The surface the binder covers runs along a strand near the target's N-terminus and the loop after it, then spreads onto neighboring strands, loops and a helix. The target is a gamma-butyrobetaine hydroxylase-like N-terminal domain-containing protein from Planctopirus, and the binder is a 91-residue minibinder. Nothing here is measured: all structures and outcomes come from computational prediction.

Target sequence: MPTDAPEIIRAHRETGLFELKWPGESELFVRFFDVRCGCSCAVCVDEFTGELLLDPAKIPAEIAPAGLDLVGQYAIRIRWNDGHNTGLYTWERLQQLAHADR

Starting binder: HLSINVIILPDEPGVDVDIRLERDGDRYYLIIRFRDENGNWRESRIPLDLDDIDEDDYDALDEYLRERFREFRDRNGLDGVVDVRFLFRNN

The two are predicted to dock like this:
Amino acid sequence: MPTDAPEIIRAHRETGLFELKWPGESELFVRFFDVRCGCSCAVCVDEFTGELLLDPAKIPAEIAPAGLDLVGQYAIRIRWNDGHNTGLYTWERLQQLAHADR
Amino acid sequence: HLSINVIILPDEPGVDVDIRLERDGDRYYLIIRFRDENGNWRESRIPLDLDDIDEDDYDALDEYLRERFREFRDRNGLDGVVDVRFLFRNN
């Protein structure tokens, strides 16, 4: 079942957290770092084998979103301040990342 | 009926804005609550002219609302709201 889009997506630059709120649910907060490390693009994950190509130790501690773009009705593309801009996050993926941080 | 999710990014500290879509009869309004220079909450109700936009053309609807918000932002000094996106649903 596809996950609905959240009502709220906000970036809180002072705390390094995304605020995400789905209809009828409490707010969830997830670190920019954790969302960045969860990127599934072909630079970060081998699309044929599933091998993790991203090295979390190389992600800057001050990682933050520089912008967001809507992708259809089902996802966002996050442009990161480390120059990485190929990350597409479905609403389900964002929800998974937000829950896994706990 | 049309409804929206609002994506606001990036925010500056101290910039408070809340944006929602409201329907009254056959007309839609963009409702913007914001904190003015004196720290007082204000609310503006912007009538929308959607007659020429297909309710299933979500990209066109998003573009229309973004332009309305940018005009409002510029007039009201809300430069701390750098980007906004409107994700439409037709229920």
């Amino acid at each position: 079942m596809p996950t609905d889009a959240p009502e709220i997506i906000r970036a809180h630059r002072e705390t390094g957290l995304f605020e995400l709120k789905w209809p009828g649910e409490s707010e969830l907060f997830v670190r920019f770092f954790d969302v960045r490390c969860g990127c599934s693009c072909a630079v970060c994950v081998d699309e044929f084998t599933g091998e993790l190509l991203l090295d979390p130790a190389k992600i800057p501690a001050e990682i933050a979103p520089a912008g967001l773009d809507l992708v259809g009705q089902y996802a966002i593309r996050i442009r990161w301040n480390d120059g990485h801009n190929t990350g597409l996050y479905t609403w389900e993926r964002l929800q998974q990342l937000a829950h896994a941080d706990r | 009926h049309l409804s929206i999710n609002v994506i606001i990014l990036p925010d500056e500290p101290g910039v408070d804005v809340d944006i929602r879509l409201e329907r009254d009869g056959d007309r839609y309004y963009l409702i913007i609550r914001f904190r003015d220079e004196n720290g007082n909450w204000r609310e503006s109700r912007i009538p929308l002219d959607l007659d020429d936009i297909d309710e299933d053309d979500y990209d066109a609807l998003d573009e229309y609302l973004r332009e309305r918000f940018r005009e409002f932002r510029d007039r009201n000094g809300l430069d701390g709201v750098v980007d906004v996106r409107f994700l439409f649903r037709n229920n």

Each mutant is compared with the parent, the best design so far, and its swaps carry forward only if it does better.

Mutant 1, Val6Pro, Val17Ala and Arg85Gln in the binder — predicted to weaken binding to the target. The swaps sit in strands 1, 2 and 5. Neither the start nor the mutant can be placed reliably on the target, so contacts offer no explanation. Proline generally disrupts strands, but its share cannot be separated here. The start remains the parent.

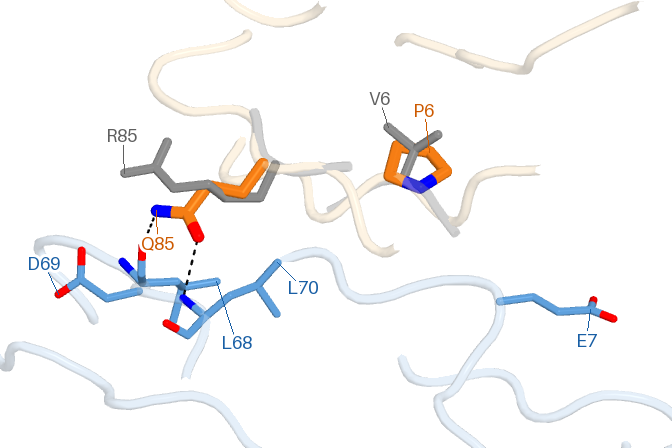
Arg85Gln and Val6Pro near target Glu7, Leu68, Asp69 and Leu70, with old side chains gray, new ones orange and target residues blue. In every panel, a dashed line is a polar contact in that particular model; the text follows the consensus of the predictions, so the two can differ.

The predicted outcome of Leu87Trp is a loss of binding to the target. A bulky indole replaces leucine in binder strand 5. The docking is uncertain before and after, leaving the cause open, and the swap is dropped.

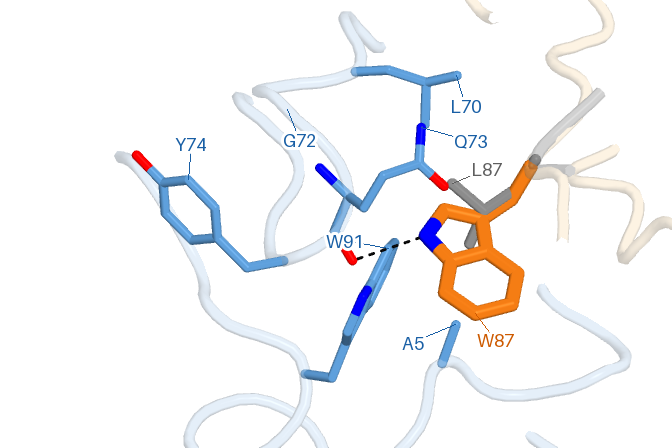
Leu87Trp with target Ala5, Leu70, Gly72, Gln73, Tyr74 and Trp91.

Pro10Glu seems to enhance affinity in the model. The binder now takes a defined position, with its Glu10, in strand 1, forming a salt bridge to target Arg10 and backbone-to-backbone hydrogen bonds to target Ala11 and Arg13. Proline has no amide hydrogen to donate and restricts the backbone, so removing it probably lets this strand pair with the target. The mutant becomes the parent.

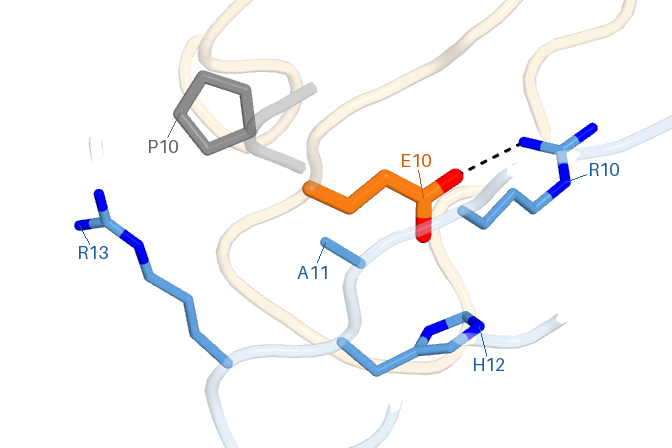
Pro10Glu with target Arg10, Ala11, His12 and Arg13.

Entry Leu87Trp, now on the Glu10 parent — predicted effect: unfavorable for binding. Binder Leu87 rests against target Leu70, Gln73 and Trp91, whereas the tryptophan mutant has no dependable placement. The indole may be too large for a spot that accommodates leucine. The parent stays.

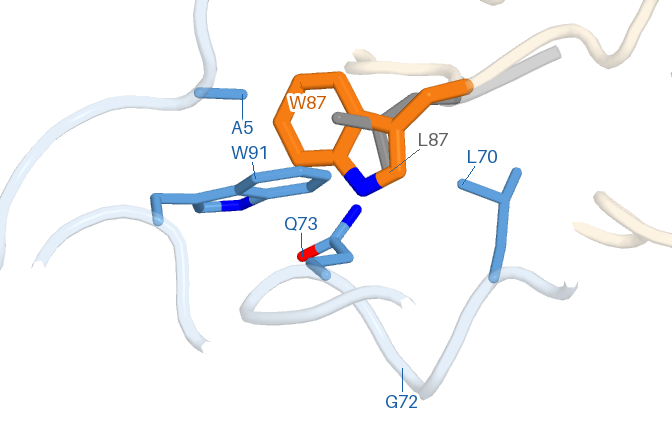
Leu87Trp with target Ala5, Leu70, Gly72, Gln73 and Trp91.

Binding is modelled for Val6Ala, which neither helps nor hurts. Binder Val6, in strand 1, only grazes target Glu7, Ile8 and Ile9, and alanine grazes just Glu7. Elsewhere, binder Arg85 comes near the like-charged target Arg79. The valine side chain appears to add little at the interface, and the swap is not kept.

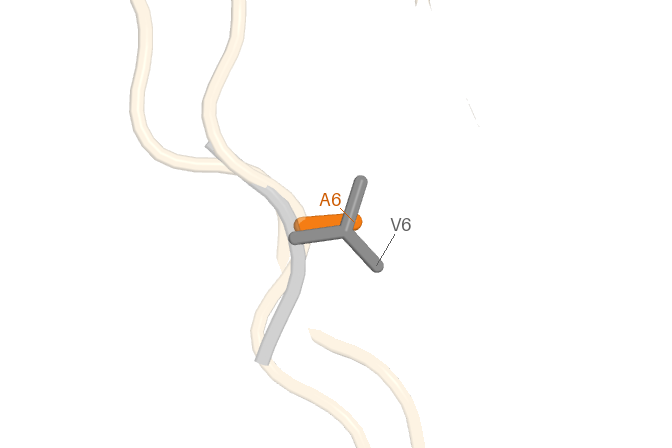
Val6Ala, with no target residue near enough to draw.

Mutant 6, Leu9Glu in the binder — expected to weaken binding to the target. Binder Leu9, in strand 1, lies against target Ala11 and Pro65, and with glutamate the docking becomes uncertain. A carboxylate would likely have to shed water against these nonpolar residues with no countercharge in return. Leucine stays.

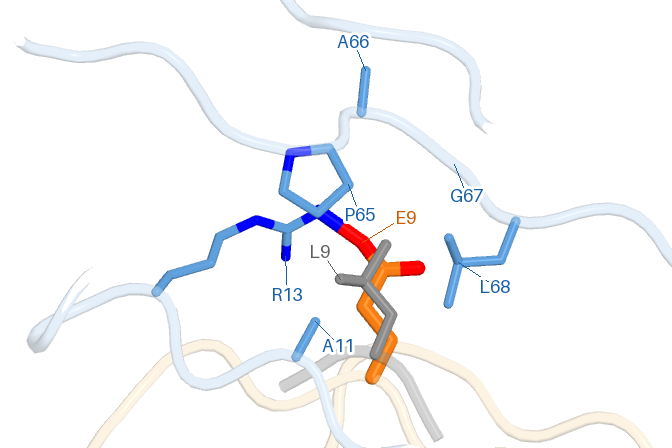
Leu9Glu with target Ala11, Arg13, Pro65, Ala66, Gly67 and Leu68.

The computed outcome of Glu10Leu is a large gain in binding to the target. Binder position 10 gives up its salt bridge to target Arg10, keeps its backbone bonds to target Ala11 and Arg13, and now leans on target His12. Glutamate's earlier advantage over proline therefore probably lies in the backbone, which leucine shares. An exposed salt bridge is often worth little in water, and covering the histidine ring may be worth more. This mutant is the new parent.

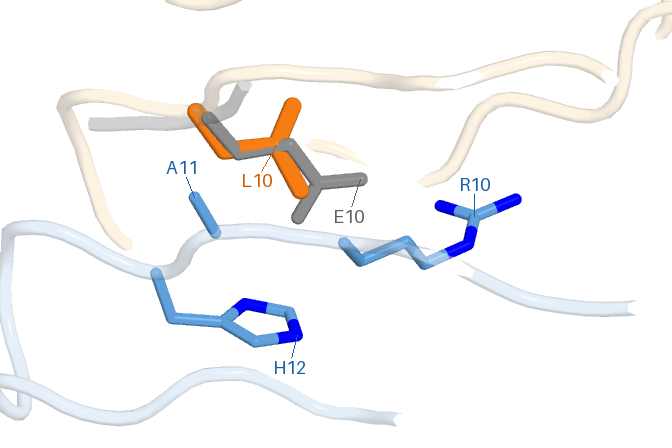
Glu10Leu with target Arg10, Ala11 and His12.

Asp11Gly seems to diminish predicted affinity sharply. Binder Asp11, in the loop after strand 1, forms a salt bridge with target Arg13, while glycine only brushes target Ala11 and Arg13. Binder Ile8 also loses its packing against target Arg10, as does binder Leu9 against target Arg13. The aspartate may hold that arginine in place, and glycine's flexibility may loosen the adjoining strand. The swap is discarded.

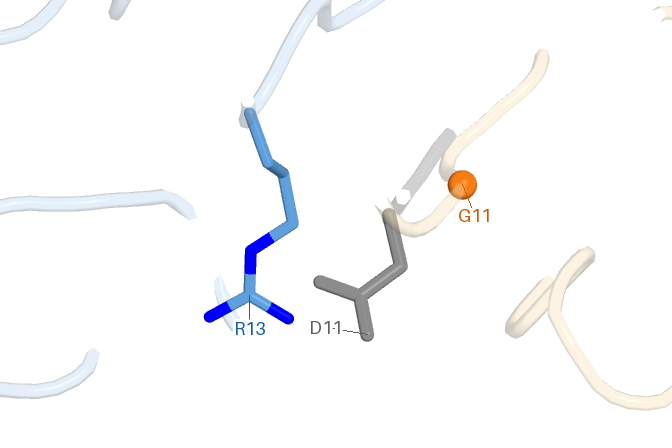
Asp11Gly with target Arg13.

Entry Glu12Ala — predicted effect: neutral for binding. At this binder loop position, glutamate and alanine both make only glancing contact with target Glu14. Removing the negative charge brings no clear benefit, which suggests that any repulsion between the two acids is small. The parent keeps Glu12.

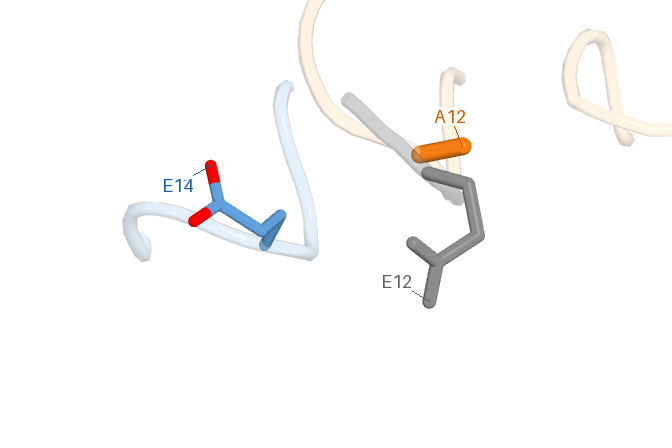
Glu12Ala with target Glu14.

Binding is computed for Asp62Lys, which hurts it badly. Binder Asp62, in helix 1, scarcely reaches target Leu70, yet the lysine mutant has no reliable binding position. So faint a contact does not explain the loss, although reversing a charge could disturb the binder's own electrostatics. Aspartate stays.

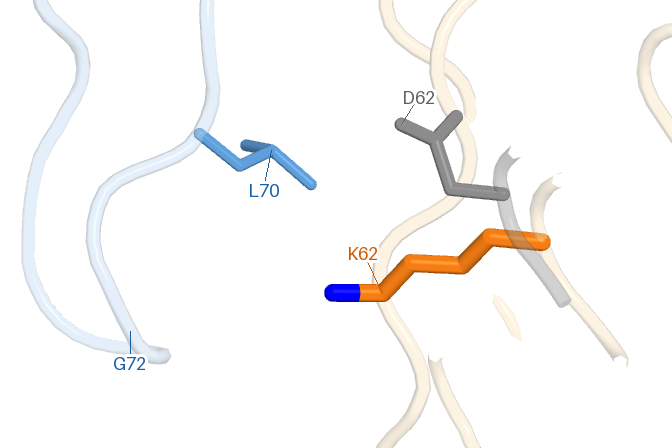
Asp62Lys with target Leu70 and Gly72.

Mutant 11, Leu87Phe in the binder — predicted to weaken binding to the target greatly. In this parent, Leu87 contacts target Gln73 and Trp91. Phenylalanine reaches target Ala5 and Leu70 as well, but neighboring binder Phe88 loses its backbone hydrogen bond to target Gln73. Together with the tryptophan results, this suggests that an aromatic ring crowds the site and displaces the strand, even while touching more of the target. The parent is unchanged.

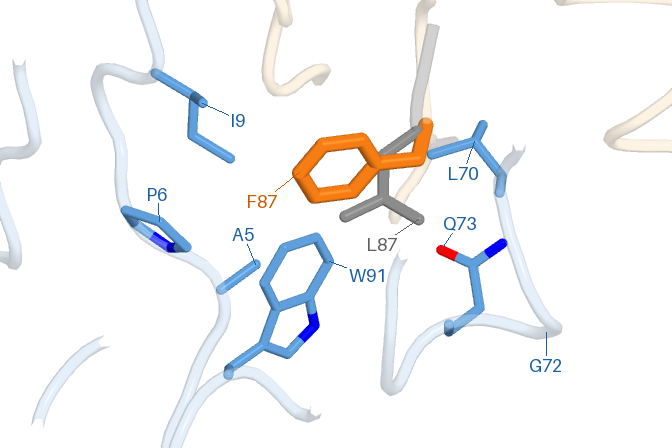
Leu87Phe with target Ala5, Pro6, Ile9, Leu70, Gly72, Gln73 and Trp91.

The modelled outcome of Ile8Asn, Val82Ala and Phe88Glu is a large loss of binding to the target. In binder strand 1, Ile8 pairs its backbone with target Ile9 and Ala11 and lies against target Arg10. In binder strand 5, Val82 skims target Arg13 and the Phe88 backbone bonds to target Gln73. The mutant cannot be placed with confidence. All three new residues favor strands less than the old ones, which may matter, but no single swap can be blamed. None is kept.

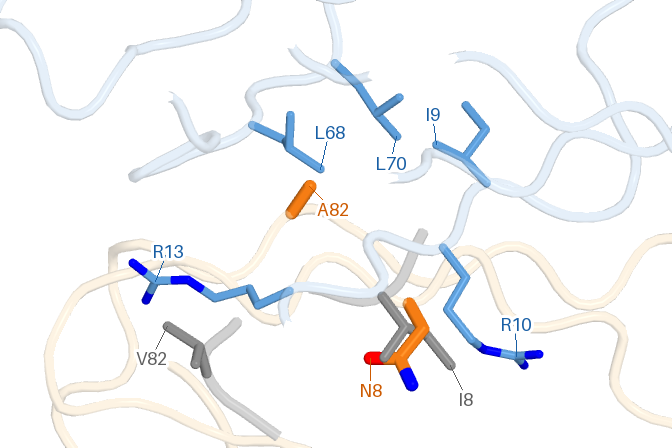
Ile8Asn and Val82Ala with target Ile9, Arg10, Arg13, Leu68 and Leu70.

Leu9Phe, Val82Glu and Arg85Phe together seem to diminish modelled affinity. The binder shifts on the target, and its position 9 leaves target Ala11, Arg13 and Pro65 for target Ile9 and Leu68. Binder Glu82 turns a faint contact with target Arg13 into a salt bridge. Binder Phe85 lies over target Leu68, Asp69 and Leu70, without arginine's hydrogen bond to the Leu68 backbone or its salt bridge to Asp69.

Strand 1 also changes partners. Binder Ile7 gains target Ala5 and Trp91, and binder Asn5 loses its bond to the target Pro6 backbone. Binder Ile8 leaves target Arg10 and trades its backbone bond with target Ala11 for one with target Glu7. The new contacts apparently do not repay those lost, and the parent stays.

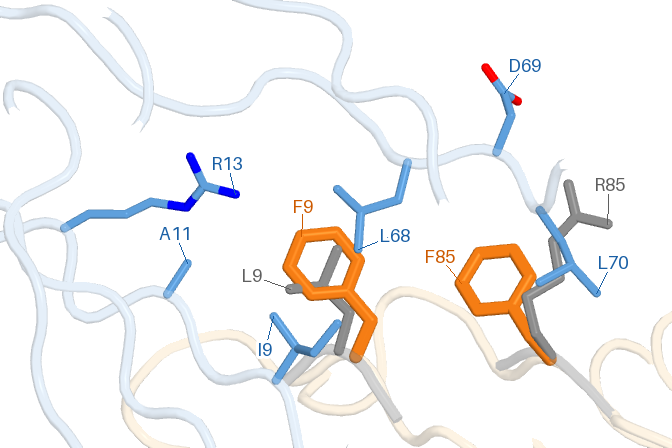
Leu9Phe and Arg85Phe, with the old binder overlaid on the new pose, near target Ile9, Ala11, Arg13, Leu68, Asp69 and Leu70.

Entry Tyr58Val — computed effect: unfavorable for binding. Binder Tyr58 extends from helix 1 to rest on target Gln73, which the shorter valine hardly reaches. The lost packing is a plausible cause, and valine's poorer fit in helices may add to it. Tyrosine is retained.

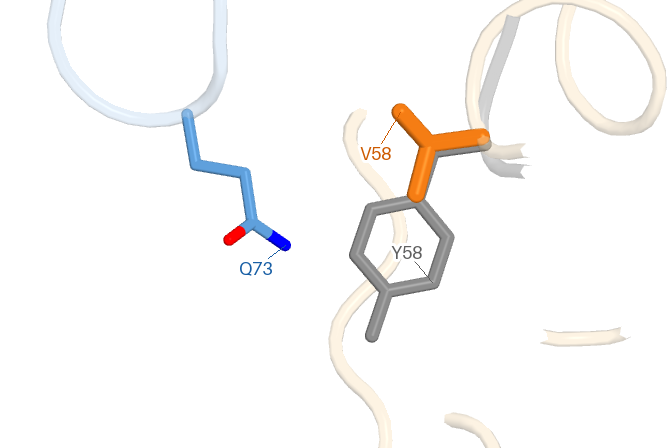
Tyr58Val with target Gln73.

Binding is predicted for Arg85Leu, which hurts it severely. Leucine sits against target Leu68, Asp69 and Leu70, but cannot replace binder Arg85's hydrogen bond to the Leu68 backbone or its salt bridge to Asp69. This single swap suggests that the charged, hydrogen-bonding tip matters beyond packing alone, consistent with the poorer triple mutants carrying glutamine or phenylalanine here. Arginine stays.

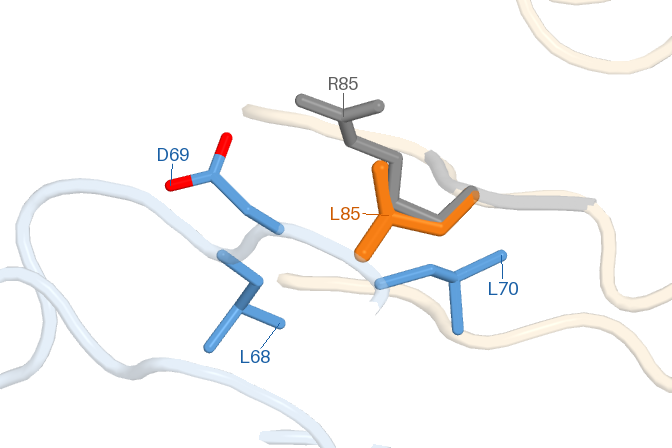
Arg85Leu with target Leu68, Asp69 and Leu70.

Mutant 16, Ile8Leu, Glu12Pro and Val15Glu in the binder — predicted to strengthen binding to the target. Binder Leu8 keeps isoleucine's backbone bonds to target Ile9 and Ala11 and its contact with target Arg10. Binder Pro12 settles against target Glu14, which glutamate only grazes, while binder Pro13 loses that contact. Binder loop position 15, without a steady partner as valine, now makes a backbone hydrogen bond to target Arg10, though its new charge lies near target Glu14.

Nearby packing also grows: binder Leu9 meets target Ala66, binder Leu10 meets target Arg10, and binder Asp11 lies against target Arg13. The segment seems to seat more closely, but this mutant alone cannot apportion the credit. All three swaps pass into the new parent.

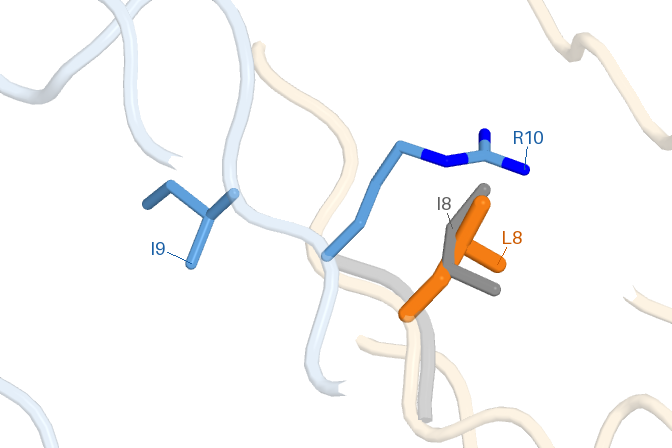
Ile8Leu with target Ile9 and Arg10.

The predicted outcome of Leu9Ile is no real change in binding to the target. Isoleucine retains leucine's contacts with target Arg13, Pro65 and Ala66 and adds target Gly67 and Leu68. Binder Ile7 also reaches target Leu68, while binder Leu87 loses target Leu70. Gains and losses may cancel, and the parent keeps leucine.

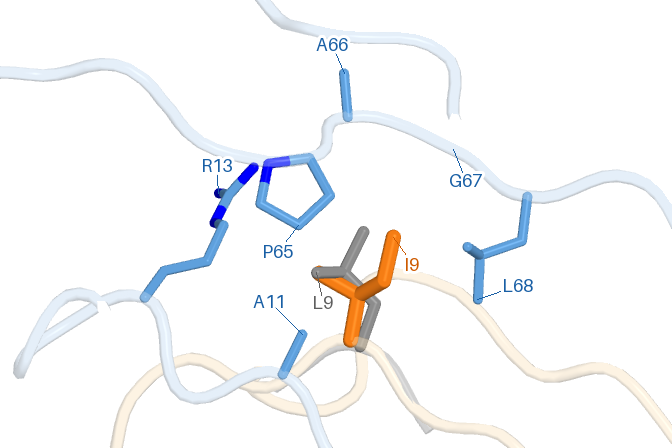
Leu9Ile with target Ala11, Arg13, Pro65, Ala66, Gly67 and Leu68.

Leu8Ile seems to diminish computed affinity greatly. The backbone bonds to target Ile9 and Ala11 survive, but binder positions 8 and 10 both lose their packing against target Arg10. Binder Leu9 loses target Ala66, and binder Asp11 loses its salt bridge to target Arg13. This reversal isolates position 8, showing that the model prefers leucine when binder Pro12 and Glu15 are present. Isoleucine branches closer to the backbone, which may unsettle the fit along this stretch. The swap is dropped.

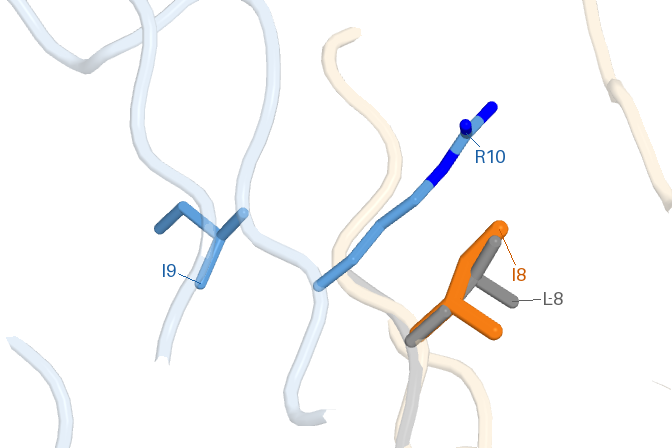
Leu8Ile with target Ile9 and Arg10.

The best design overall is mutant 16, which differs from the start by Ile8Leu, Pro10Leu, Glu12Pro and Val15Glu. It is predicted to bind far better than the start, and its interface is modelled with confidence.

Final binder: HLSINVILLLDPPGEDVDIRLERDGDRYYLIIRFRDENGNWRESRIPLDLDDIDEDDYDALDEYLRERFREFRDRNGLDGVVDVRFLFRNN

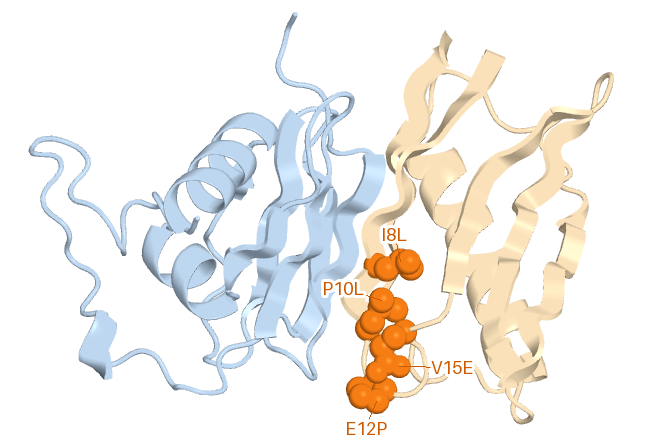
The whole final complex, with the target pale blue, the binder pale orange and side chains that differ from the start as orange spheres.

Against this target, the predictions favor a binder strand whose positions 8 and 10 pair with the backbone of target Ile9, Ala11 and Arg13. Leucine does best at both, lying against target Arg10. Binder position 9 suits leucine or isoleucine against target Pro65 and Ala66, and position 11 suits an aspartate facing target Arg13. On the adjoining patch, they favor binder Arg85 for target Asp69 and the Leu68 backbone, and binder Leu87 beside target Leu70, Gln73 and Trp91. Binder Tyr58 and the backbone of binder Phe88 also engage target Gln73. Binder positions 6 and 12 tolerate alanine.

In the binder, the predictions argue against proline at 10, glutamate at 9, glycine at 11, valine at 58, lysine at 62, a nonpolar replacement at 85, an aromatic ring at 87, and isoleucine at 8 alongside Pro12 and Glu15.